# Shaping a nanobody to the gas vesicle protein GvpG

The target is the gas vesicle protein GvpG from Brockia lithotrophica, possibly just one domain of it.

Target sequence: MDAGTSDSIFYVRELLARFGARIYLGKRQWELEWMEEELDELFESGLILREEYLKAKRILSRELRELAHTSDVSESPAEGE

Starting nanobody: QVQLVESGGGVVQPGRSLRLSCAASGSDFIIRHAGWYRQAPGKQRELVASIIVLNGLTNYADSVKGRFTISRDNSKNTMYLQMNSLKPEDTAVYYCYAVVRLIDGGYPRRIRRYWGQGTQVTVSS

The predicted pose of the binder on its target:
Amino acid sequence: MDAGTSDSIFYVRELLARFGARIYLGKRQWELEWMEEELDELFESGLILREEYLKAKRILSRELRELAHTSDVSESPAEGE
Amino acid sequence: QVQLVESGGGVVQPGRSLRLSCAASGSDFIIRHAGWYRQAPGKQRELVASIIVLNGLTNYADSVKGRFTISRDNSKNTMYLQMNSLKPEDTAVYYCYAVVRLIDGGYPRRIRRYWGQGTQVTVSS
């Protein structure tokens, strides 16, 4: 199986849960941003391995990009050129 | 917001011990994790030790492992660094830090990292 199964947001939630970081805010964008904040500070404090950090950051970045694209669908920006 | 105050630094001879304290005070907050950095003259600030509040998990720099012990007292919002078998290379300004989630009026707050002002530790004969 490729890394796609282990590359889910579930991986990030499980990683953060080991350190008491359970984030449920009712809005996915806020949850992803808070997860990233917790993750960055845990890494800065030497509390997670570099490999764990890089994997989690990749997953969060993907999820945030996907969320931004769906949010942009509700507007019709003029390409005005 | 949150204020961190270090104490316990000083001048000691090699082989002796010091205990640093870091007290956190301020508005409502929850400390997520905390620890100590140090910065020697001409060097970059480096992580010394860290601790997770919820479960007590710790991490230490290789250079201090076995000699330094980080701990905390939940009842006082105070963190300690017991520094045994001190060596001249431990000479530095030691900064405590705390990563906290602020609590204010039921609204979610961002996580924040706070730093103390630093306390000098000098190990020389």

Residues are numbered sequentially along each chain, without an antibody scheme. Every structure and outcome here is computed, and none has been tested by experiment.

The nanobody starts against a helical, glutamate-rich surface. Its Arg32 in CDR1 and Arg101, Arg110 and Arg113 in CDR3 form salt bridges with the target's Glu37, Glu38 and Glu41. CDR2 covers a greasier patch at the target's Phe19 and Leu47, and several binder residues gather around the target's Ser45. Each mutant is built on the best design so far, the incumbent, and compared with it.

1. Is binding preserved when arginine 110 in CDR3 changes to lysine? Yes, it is predicted to be essentially preserved. The arginine forms a salt bridge with the target's Glu37, which the lysine only grazes. The binder's Arg101 picks up a bridge to that glutamate, which may compensate. The starting design remains the incumbent.

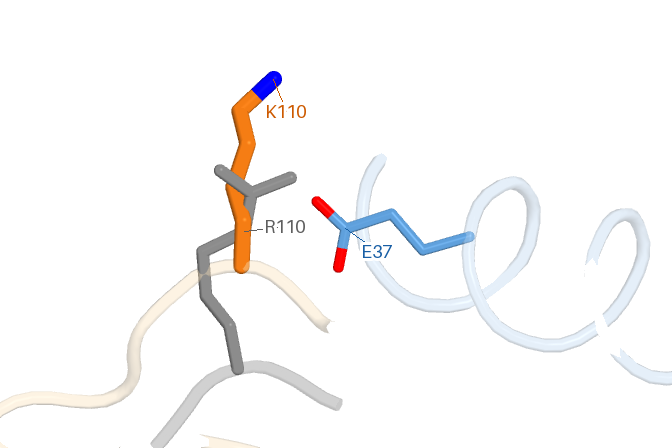
Arginine 110 to lysine beside the target's Glu37, with the old side chain gray, the new one orange and target residues blue. These views use one predicted model apiece and draw its polar contacts as dashes; the text goes by what most predictions agree on, which may be fewer bonds.

2. Does changing arginine 32 in CDR1 and serine 50 in CDR2 to glutamate leave binding intact? No, it is predicted to impair binding, and no reliable pose emerges. In the incumbent, Arg32 pairs with the target's Glu38 and hydrogen bonds to its Gly20 backbone, while Ser50 bonds to the backbone of its Ser45. Adding negative charges against an acidic surface plausibly causes repulsion, though neither change is tested alone. Both are dropped.

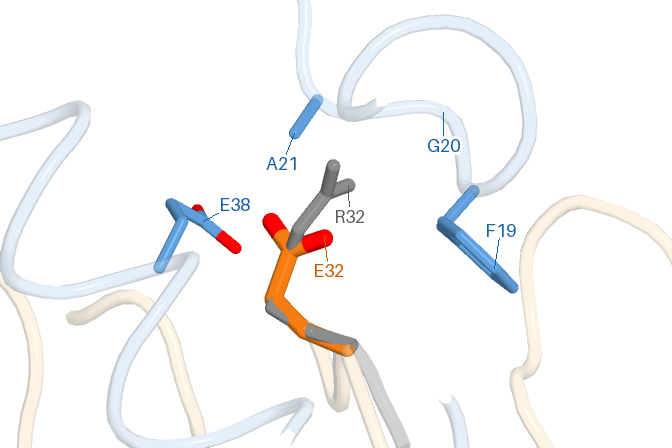
Arginine 32 to glutamate, overlaid on the earlier pose, with the target's Phe19, Gly20, Ala21 and Glu38.

3. Should changing tyrosine 107 in CDR3 to arginine keep, gain or lose binding? It is predicted to gain binding. Neither side chain touches the target consistently, so the contacts do not explain why. Extra positive charge near an acidic target is one possibility. This mutant becomes the incumbent.

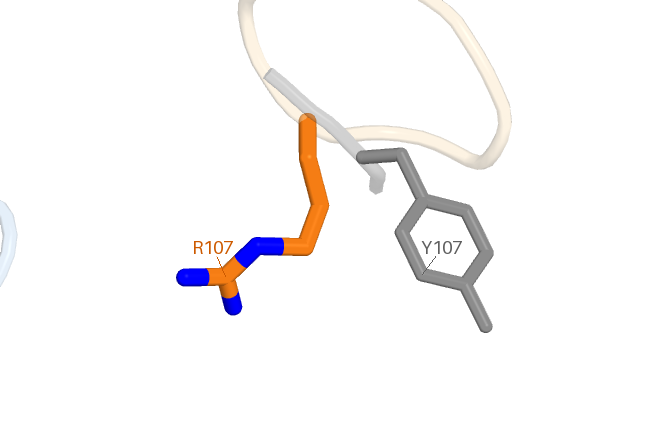
Tyrosine 107 to arginine, with the old binder overlaid on the new pose and no target residue close enough to draw.

4. Does binding drop with histidine 33 to tyrosine, leucine 57 to isoleucine and valine 99 to serine? Yes, predicted binding drops sharply, leaving no dependable pose. The incumbent's His33 rests on the target's Glu41, Leu42 and Leu47 and hydrogen bonds to its Ser45. Val99 in CDR3 also leans on that Glu41, while Leu57 in CDR2 is peripheral. Altering two neighbors of one glutamate may upset the fit, but the cause is unresolved. The incumbent stays.

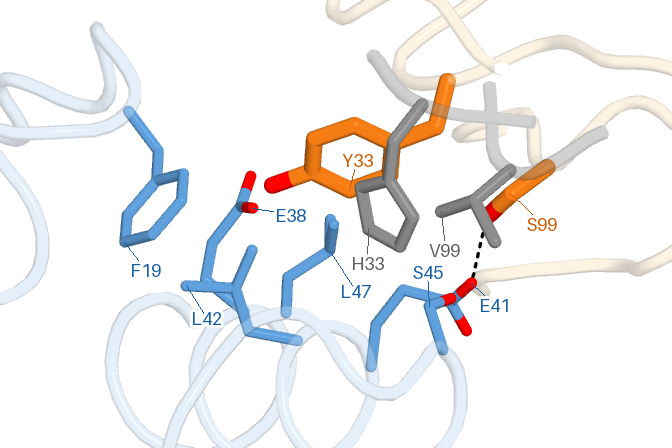
Histidine 33 to tyrosine and valine 99 to serine, with target residues including Glu38, Glu41, Leu42 and Ser45.

5. How does a mutant with leucine 54 to isoleucine and valine 99 to threonine compare with the incumbent? It is predicted to bind far more weakly and finds no convincing pose. Leu54 in CDR2 only brushes the target's Phe19 and Gly20, and threonine is about the size of the valine lying against the target's Glu41. The old contacts offer little explanation for so large a loss. Neither change is kept.

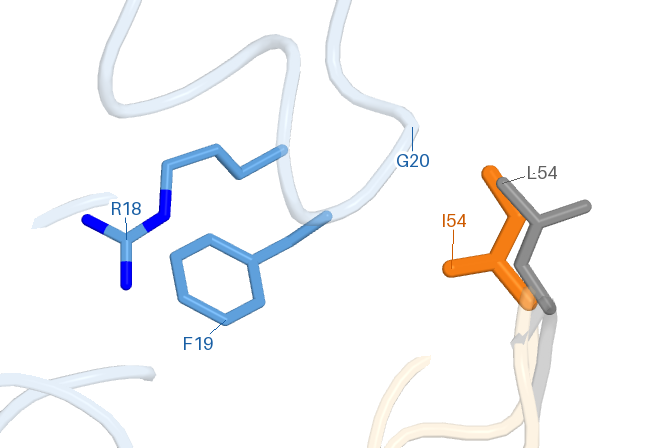
Leucine 54 to isoleucine, overlaid on the earlier pose, with the target's Arg18, Phe19 and Gly20.

6. Would changing isoleucine 111 to tyrosine and arginine 113 to asparagine, both in CDR3, weaken binding? Yes, greatly, by prediction, and the pose becomes uncertain. Ile111 lies against the target's Glu37 and Glu38, and Arg113 bridges to its Glu41 and hydrogen bonds to its Ser45. Asparagine lacks arginine's charge and reach, and tyrosine may crowd the helix. Either could be responsible, and both are discarded.

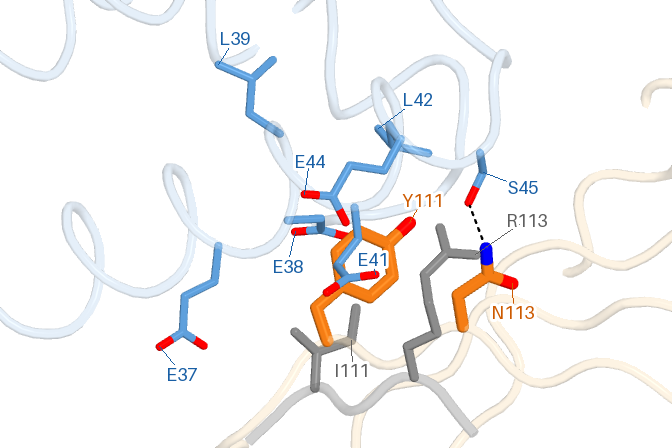
Isoleucine 111 to tyrosine and arginine 113 to asparagine, with target residues including Glu37, Glu38, Glu41 and Ser45.

7. Is binding preserved when arginine 32 alone changes to histidine? No, predicted binding is greatly reduced, with no trustworthy pose. The arginine links two parts of the target, bonding to the backbone of Phe19 and Gly20 while pairing with Glu38. Shorter, mostly neutral histidine probably cannot do both jobs. A need for length and positive charge would also fit the glutamate result in mutant 2. Arg32 stays.

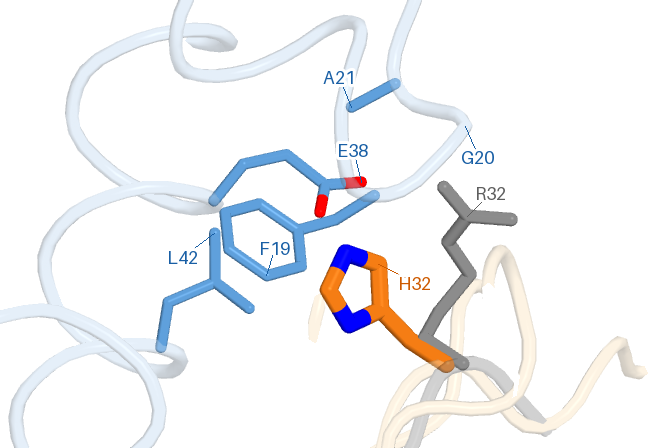
Arginine 32 to histidine, overlaid on the earlier pose, with target residues including Phe19, Gly20 and Glu38.

8. Does changing histidine 33 to tyrosine and isoleucine 52 to valine leave binding intact? Yes, and the predicted improvement is large. Tyr33 gives up histidine's contacts with the target's Ser45 and Leu47, but hydrogen bonds to its Glu38 and lies along Glu38, Glu41 and Leu42. In CDR2, Val52 keeps isoleucine's hold on the target's Phe19 and Leu47. Since the tyrosine also appears in mutant 4, its value seems to depend on context, and the smaller valine may make room for it. Both changes enter the incumbent.

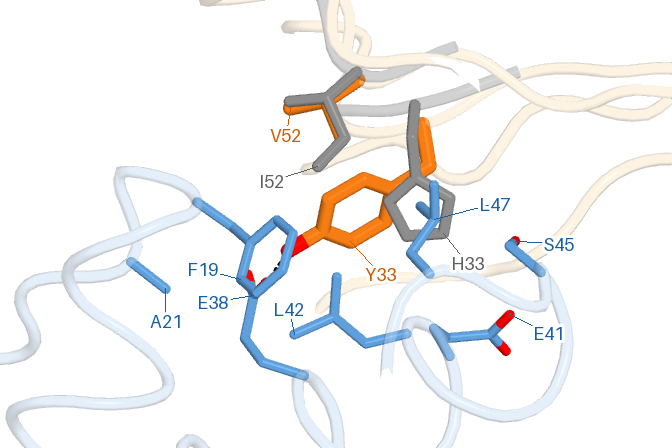
Histidine 33 to tyrosine and isoleucine 52 to valine, with target residues including Phe19, Glu38, Glu41, Leu42 and Leu47.

9. Should tyrosine 33 to phenylalanine, together with proline 108 to leucine, keep, gain or lose binding? It is expected to lose a great deal, and no reliable pose is found. Phenylalanine lacks the hydroxyl that bonds to the target's Glu38. Pro108 only skims the target's Trp34, but its rigid ring may help shape CDR3. The two effects cannot be separated, and the incumbent stands.

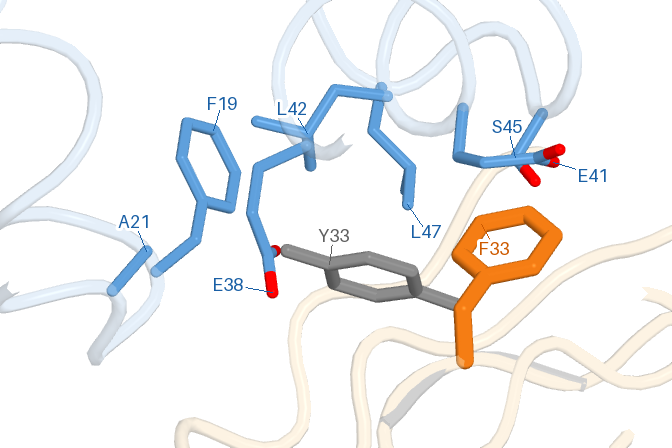
Tyrosine 33 to phenylalanine, overlaid on the earlier pose, with target residues including Glu38, Glu41 and Leu42.

10. Does binding drop with tyrosine 33 to glycine and arginine 113 to proline? Yes, it drops steeply in the prediction, and the pose shifts. Glycine loses the ring's contacts and merely grazes the target's Leu47. Proline still touches the target's Glu41 but cannot form a salt bridge. The binder's Arg32 also loses the target's Glu38, suggesting that these anchors depend on one another. Neither change survives.

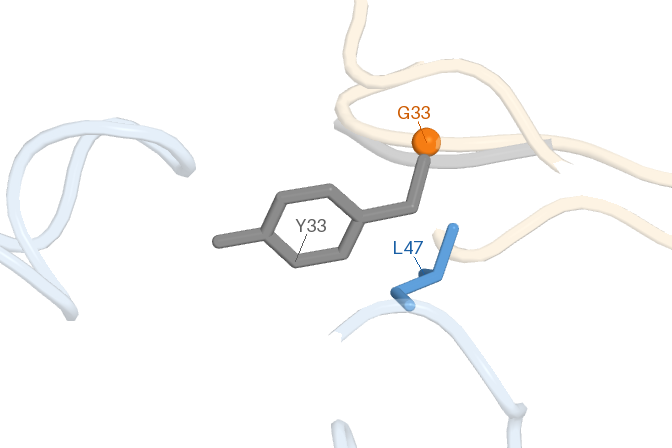
Tyrosine 33 to glycine, with the old binder overlaid on the new pose, beside the target's Leu47.

11. How does changing asparagine 59 in CDR2 to leucine affect binding? The mutant is predicted to bind much more weakly than the incumbent. Asparagine sits against Gly46 in a target loop, whereas leucine rests on the target's Leu47. Meanwhile the binder's Ser50 and its own framework Leu47 lose their packing against the target's Ser45. A neutral amide probably suits this exposed backbone better than a greasy side chain. Asn59 stays.

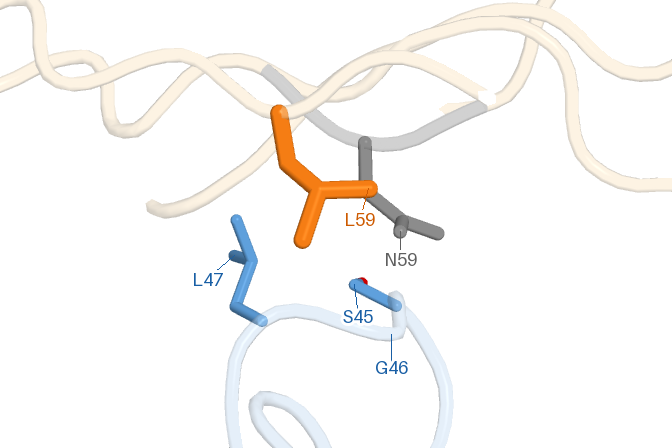
Asparagine 59 to leucine, with the target's Ser45, Gly46 and Leu47.

12. Would serine 50 to asparagine, valine 52 to proline and valine 99 to arginine make a poorer binder? Yes, a far poorer one by prediction, without a settled pose. The incumbent's small side chains fit against the target's Ser45, its Phe19 and Leu47, and its Glu41, respectively. Proline may distort CDR2, and asparagine and arginine may be too large, even though arginine's charge suits a glutamate. All three are dropped.

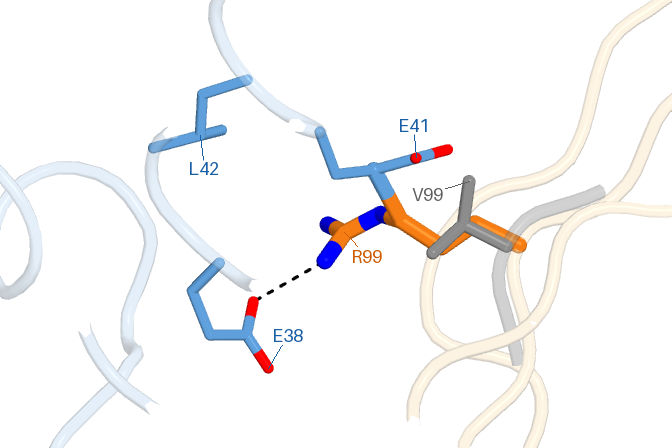
Valine 99 to arginine, with the target's Glu38, Glu41 and Leu42.

13. Is binding preserved with leucine 57 to isoleucine, valine 99 to serine and isoleucine 111 to leucine? It is predicted to be preserved and improved. Ile57 keeps the contact with the target's Phe19. Ser99 adds a hydrogen bond to the target's Glu41, and Leu111 retains the packing along the helix while its backbone bonds to the target's Glu37. The binder's Arg101 also gains a bridge to that Glu37. The new polar contacts plausibly help, but no change can claim sole credit. Ile57 and Ser99 both appear in mutant 4, so context again seems to matter. This is the new incumbent.

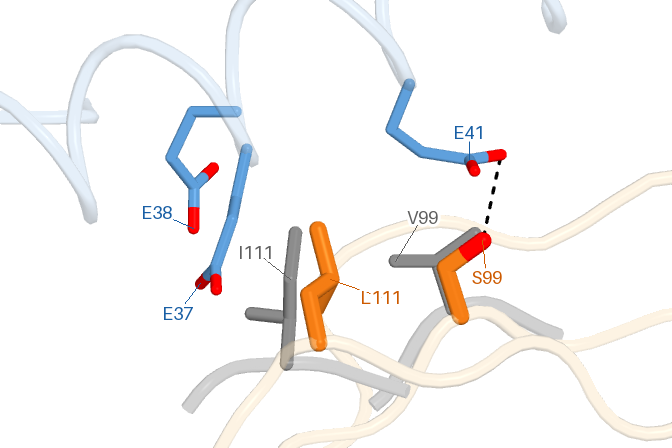
Isoleucine 111 to leucine and valine 99 to serine, with the target's Glu37, Glu38 and Glu41.

14. Does changing asparagine 59 to aspartate and leucine 111 back to isoleucine leave binding intact? No, predicted binding is badly impaired, and no credible pose remains. Here Asn59 hydrogen bonds to the backbone of the target's Gly46, and aspartate would replace its donor group with a negative charge. Earlier incumbents tolerate Ile111, so suspicion falls on the aspartate, although losing Leu111's bond to the target's Glu37 could contribute. The incumbent is unchanged.

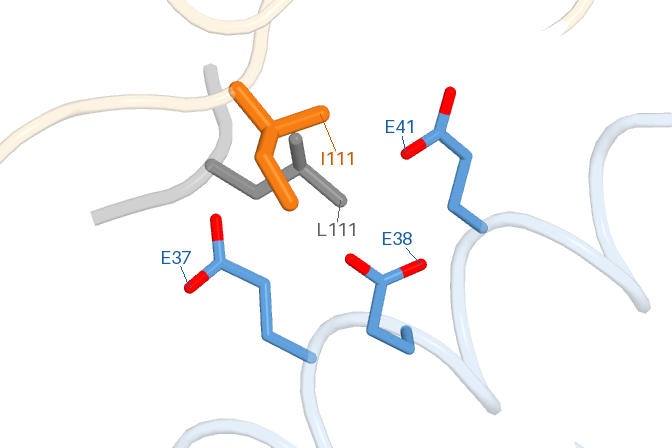
Leucine 111 to isoleucine, with the target's Glu37, Glu38 and Glu41.

15. Should leucine 54 to valine, aspartate 104 to threonine, glycine 105 to proline and arginine 109 to serine keep, gain or lose binding? Together they are expected to gain binding. Val54 sits on the target's Gly20 as leucine does. Of the CDR3 changes, only Ser109 even brushes the target, at Glu37. However, the binder's Arg107 now lies on the target's Trp30 and bridges to its Glu33, and Pro108 meets its Leu25. The changes may reshape or stiffen the loop, bringing these neighbors into play. All four join the incumbent.

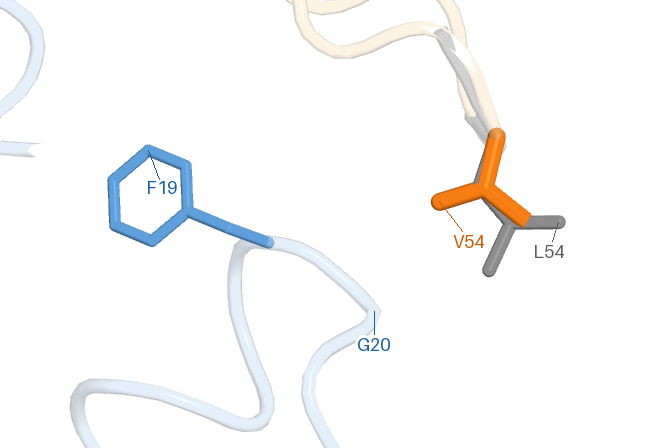
Leucine 54 to valine, with the target's Phe19 and Gly20.

16. Does binding drop with tyrosine 33 to phenylalanine, valine 52 to tyrosine, serine 99 to asparagine and arginine 101 to histidine? Yes, the predicted drop is large. Phe33 keeps its packing but loses the hydrogen bond to the target's Glu38. Tyr52 supplies one instead, while leaving the target's Leu47. Asn99 preserves serine's contacts. His101 still touches the target's Trp34 but forfeits the salt bridges to its Glu37 and Glu38, a plausible cost that is not isolated here. None is kept.

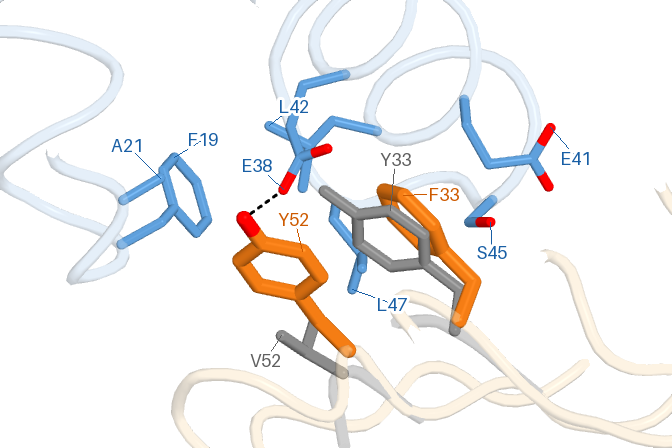
Tyrosine 33 to phenylalanine and valine 52 to tyrosine, with the old binder overlaid on the new pose and target residues including Phe19, Glu38, Leu42 and Leu47.

17. How does a mutant with arginine 107 to tyrosine and arginine 112 to asparagine compare with the incumbent? It is predicted to bind more weakly. Tyr107 holds neither the target's Trp30 nor its Glu33, and position 112 makes no lasting contact either way. Losing Arg107 is the likelier cause, in line with mutant 3, though both changes remove positive charge. The incumbent stays.

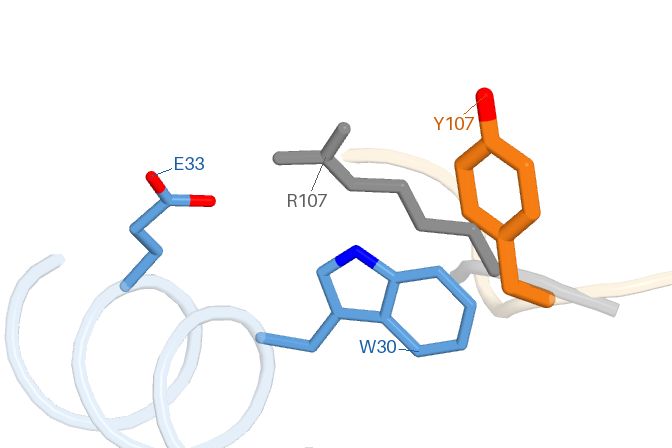
Arginine 107 to tyrosine, with the target's Trp30 and Glu33.

18. Would valine 54 to isoleucine, isoleucine 103 to tyrosine, arginine 107 to tyrosine and arginine 110 to proline weaken binding? Yes, the mutant is predicted to bind less well. Tyr107 does reach the target's Trp30 here, but cannot form a salt bridge with its Glu33. Ile54 and Pro110 have only glancing contact with the target's Gly20 and Glu37, respectively, and position 103 has no steady partner. Lost charge and looser packing may both count. These changes are dropped.

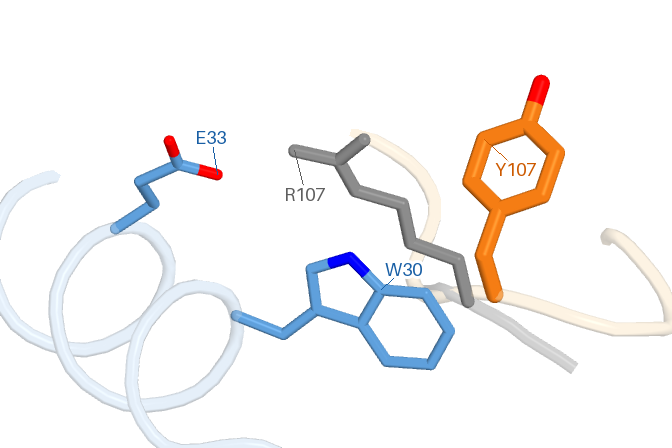
Arginine 107 to tyrosine, shown with the target's Trp30 and Glu33.

The best design overall is mutant 15, which carries the changes from mutants 3, 8 and 13 along with its own. It is predicted to bind far better than the start, with a confidently modelled interface.

Final sequence: QVQLVESGGGVVQPGRSLRLSCAASGSDFIIRYAGWYRQAPGKQRELVASIVVVNGITNYADSVKGRFTISRDNSKNTMYLQMNSLKPEDTAVYYCYASVRLITPGRPSRLRRYWGQGTQVTVSS

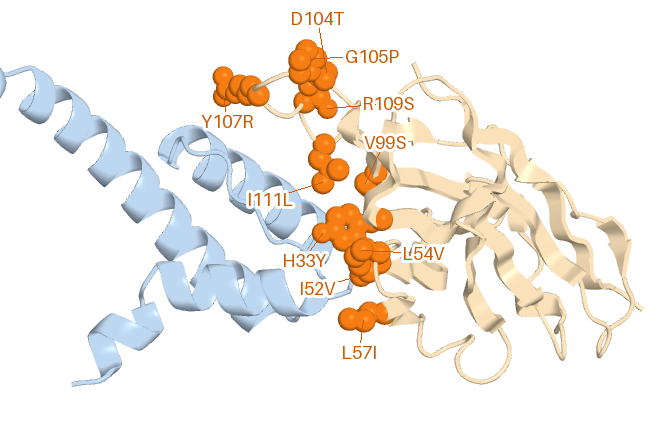
The whole final complex, with the target pale blue, the binder pale orange and side chains that differ from the start as orange spheres.

The predictions favor a binder that meets GvpG's glutamates with well-placed arginines: Arg32 at the target's Glu38, Arg101 at its Glu37 and Glu38, Arg107 at its Glu33, and Arg113 at its Glu41. Arg101 and Arg107 also lie against the target's Trp34 and Trp30, respectively. Position 110 appears more forgiving and accepts lysine. Along the same helix, the favored binder has a tyrosine at 33 that both packs and hydrogen bonds, a small serine at 99 and a leucine at 111.

In CDR2, the predictions favor modest aliphatic side chains at 52, 54 and 57 over the target's Phe19, Gly20 and Leu47, with neutral, polar Ser50 and Asn59 against the backbone of its Ser45 and Gly46. They disfavor adding acidic residues at the interface, shortening the anchoring arginines, putting leucine at 59, and removing Tyr33's hydroxyl or ring. Only positions 32, 59, 107 and 110 are tested singly, so the other preferences are best read as properties of combinations.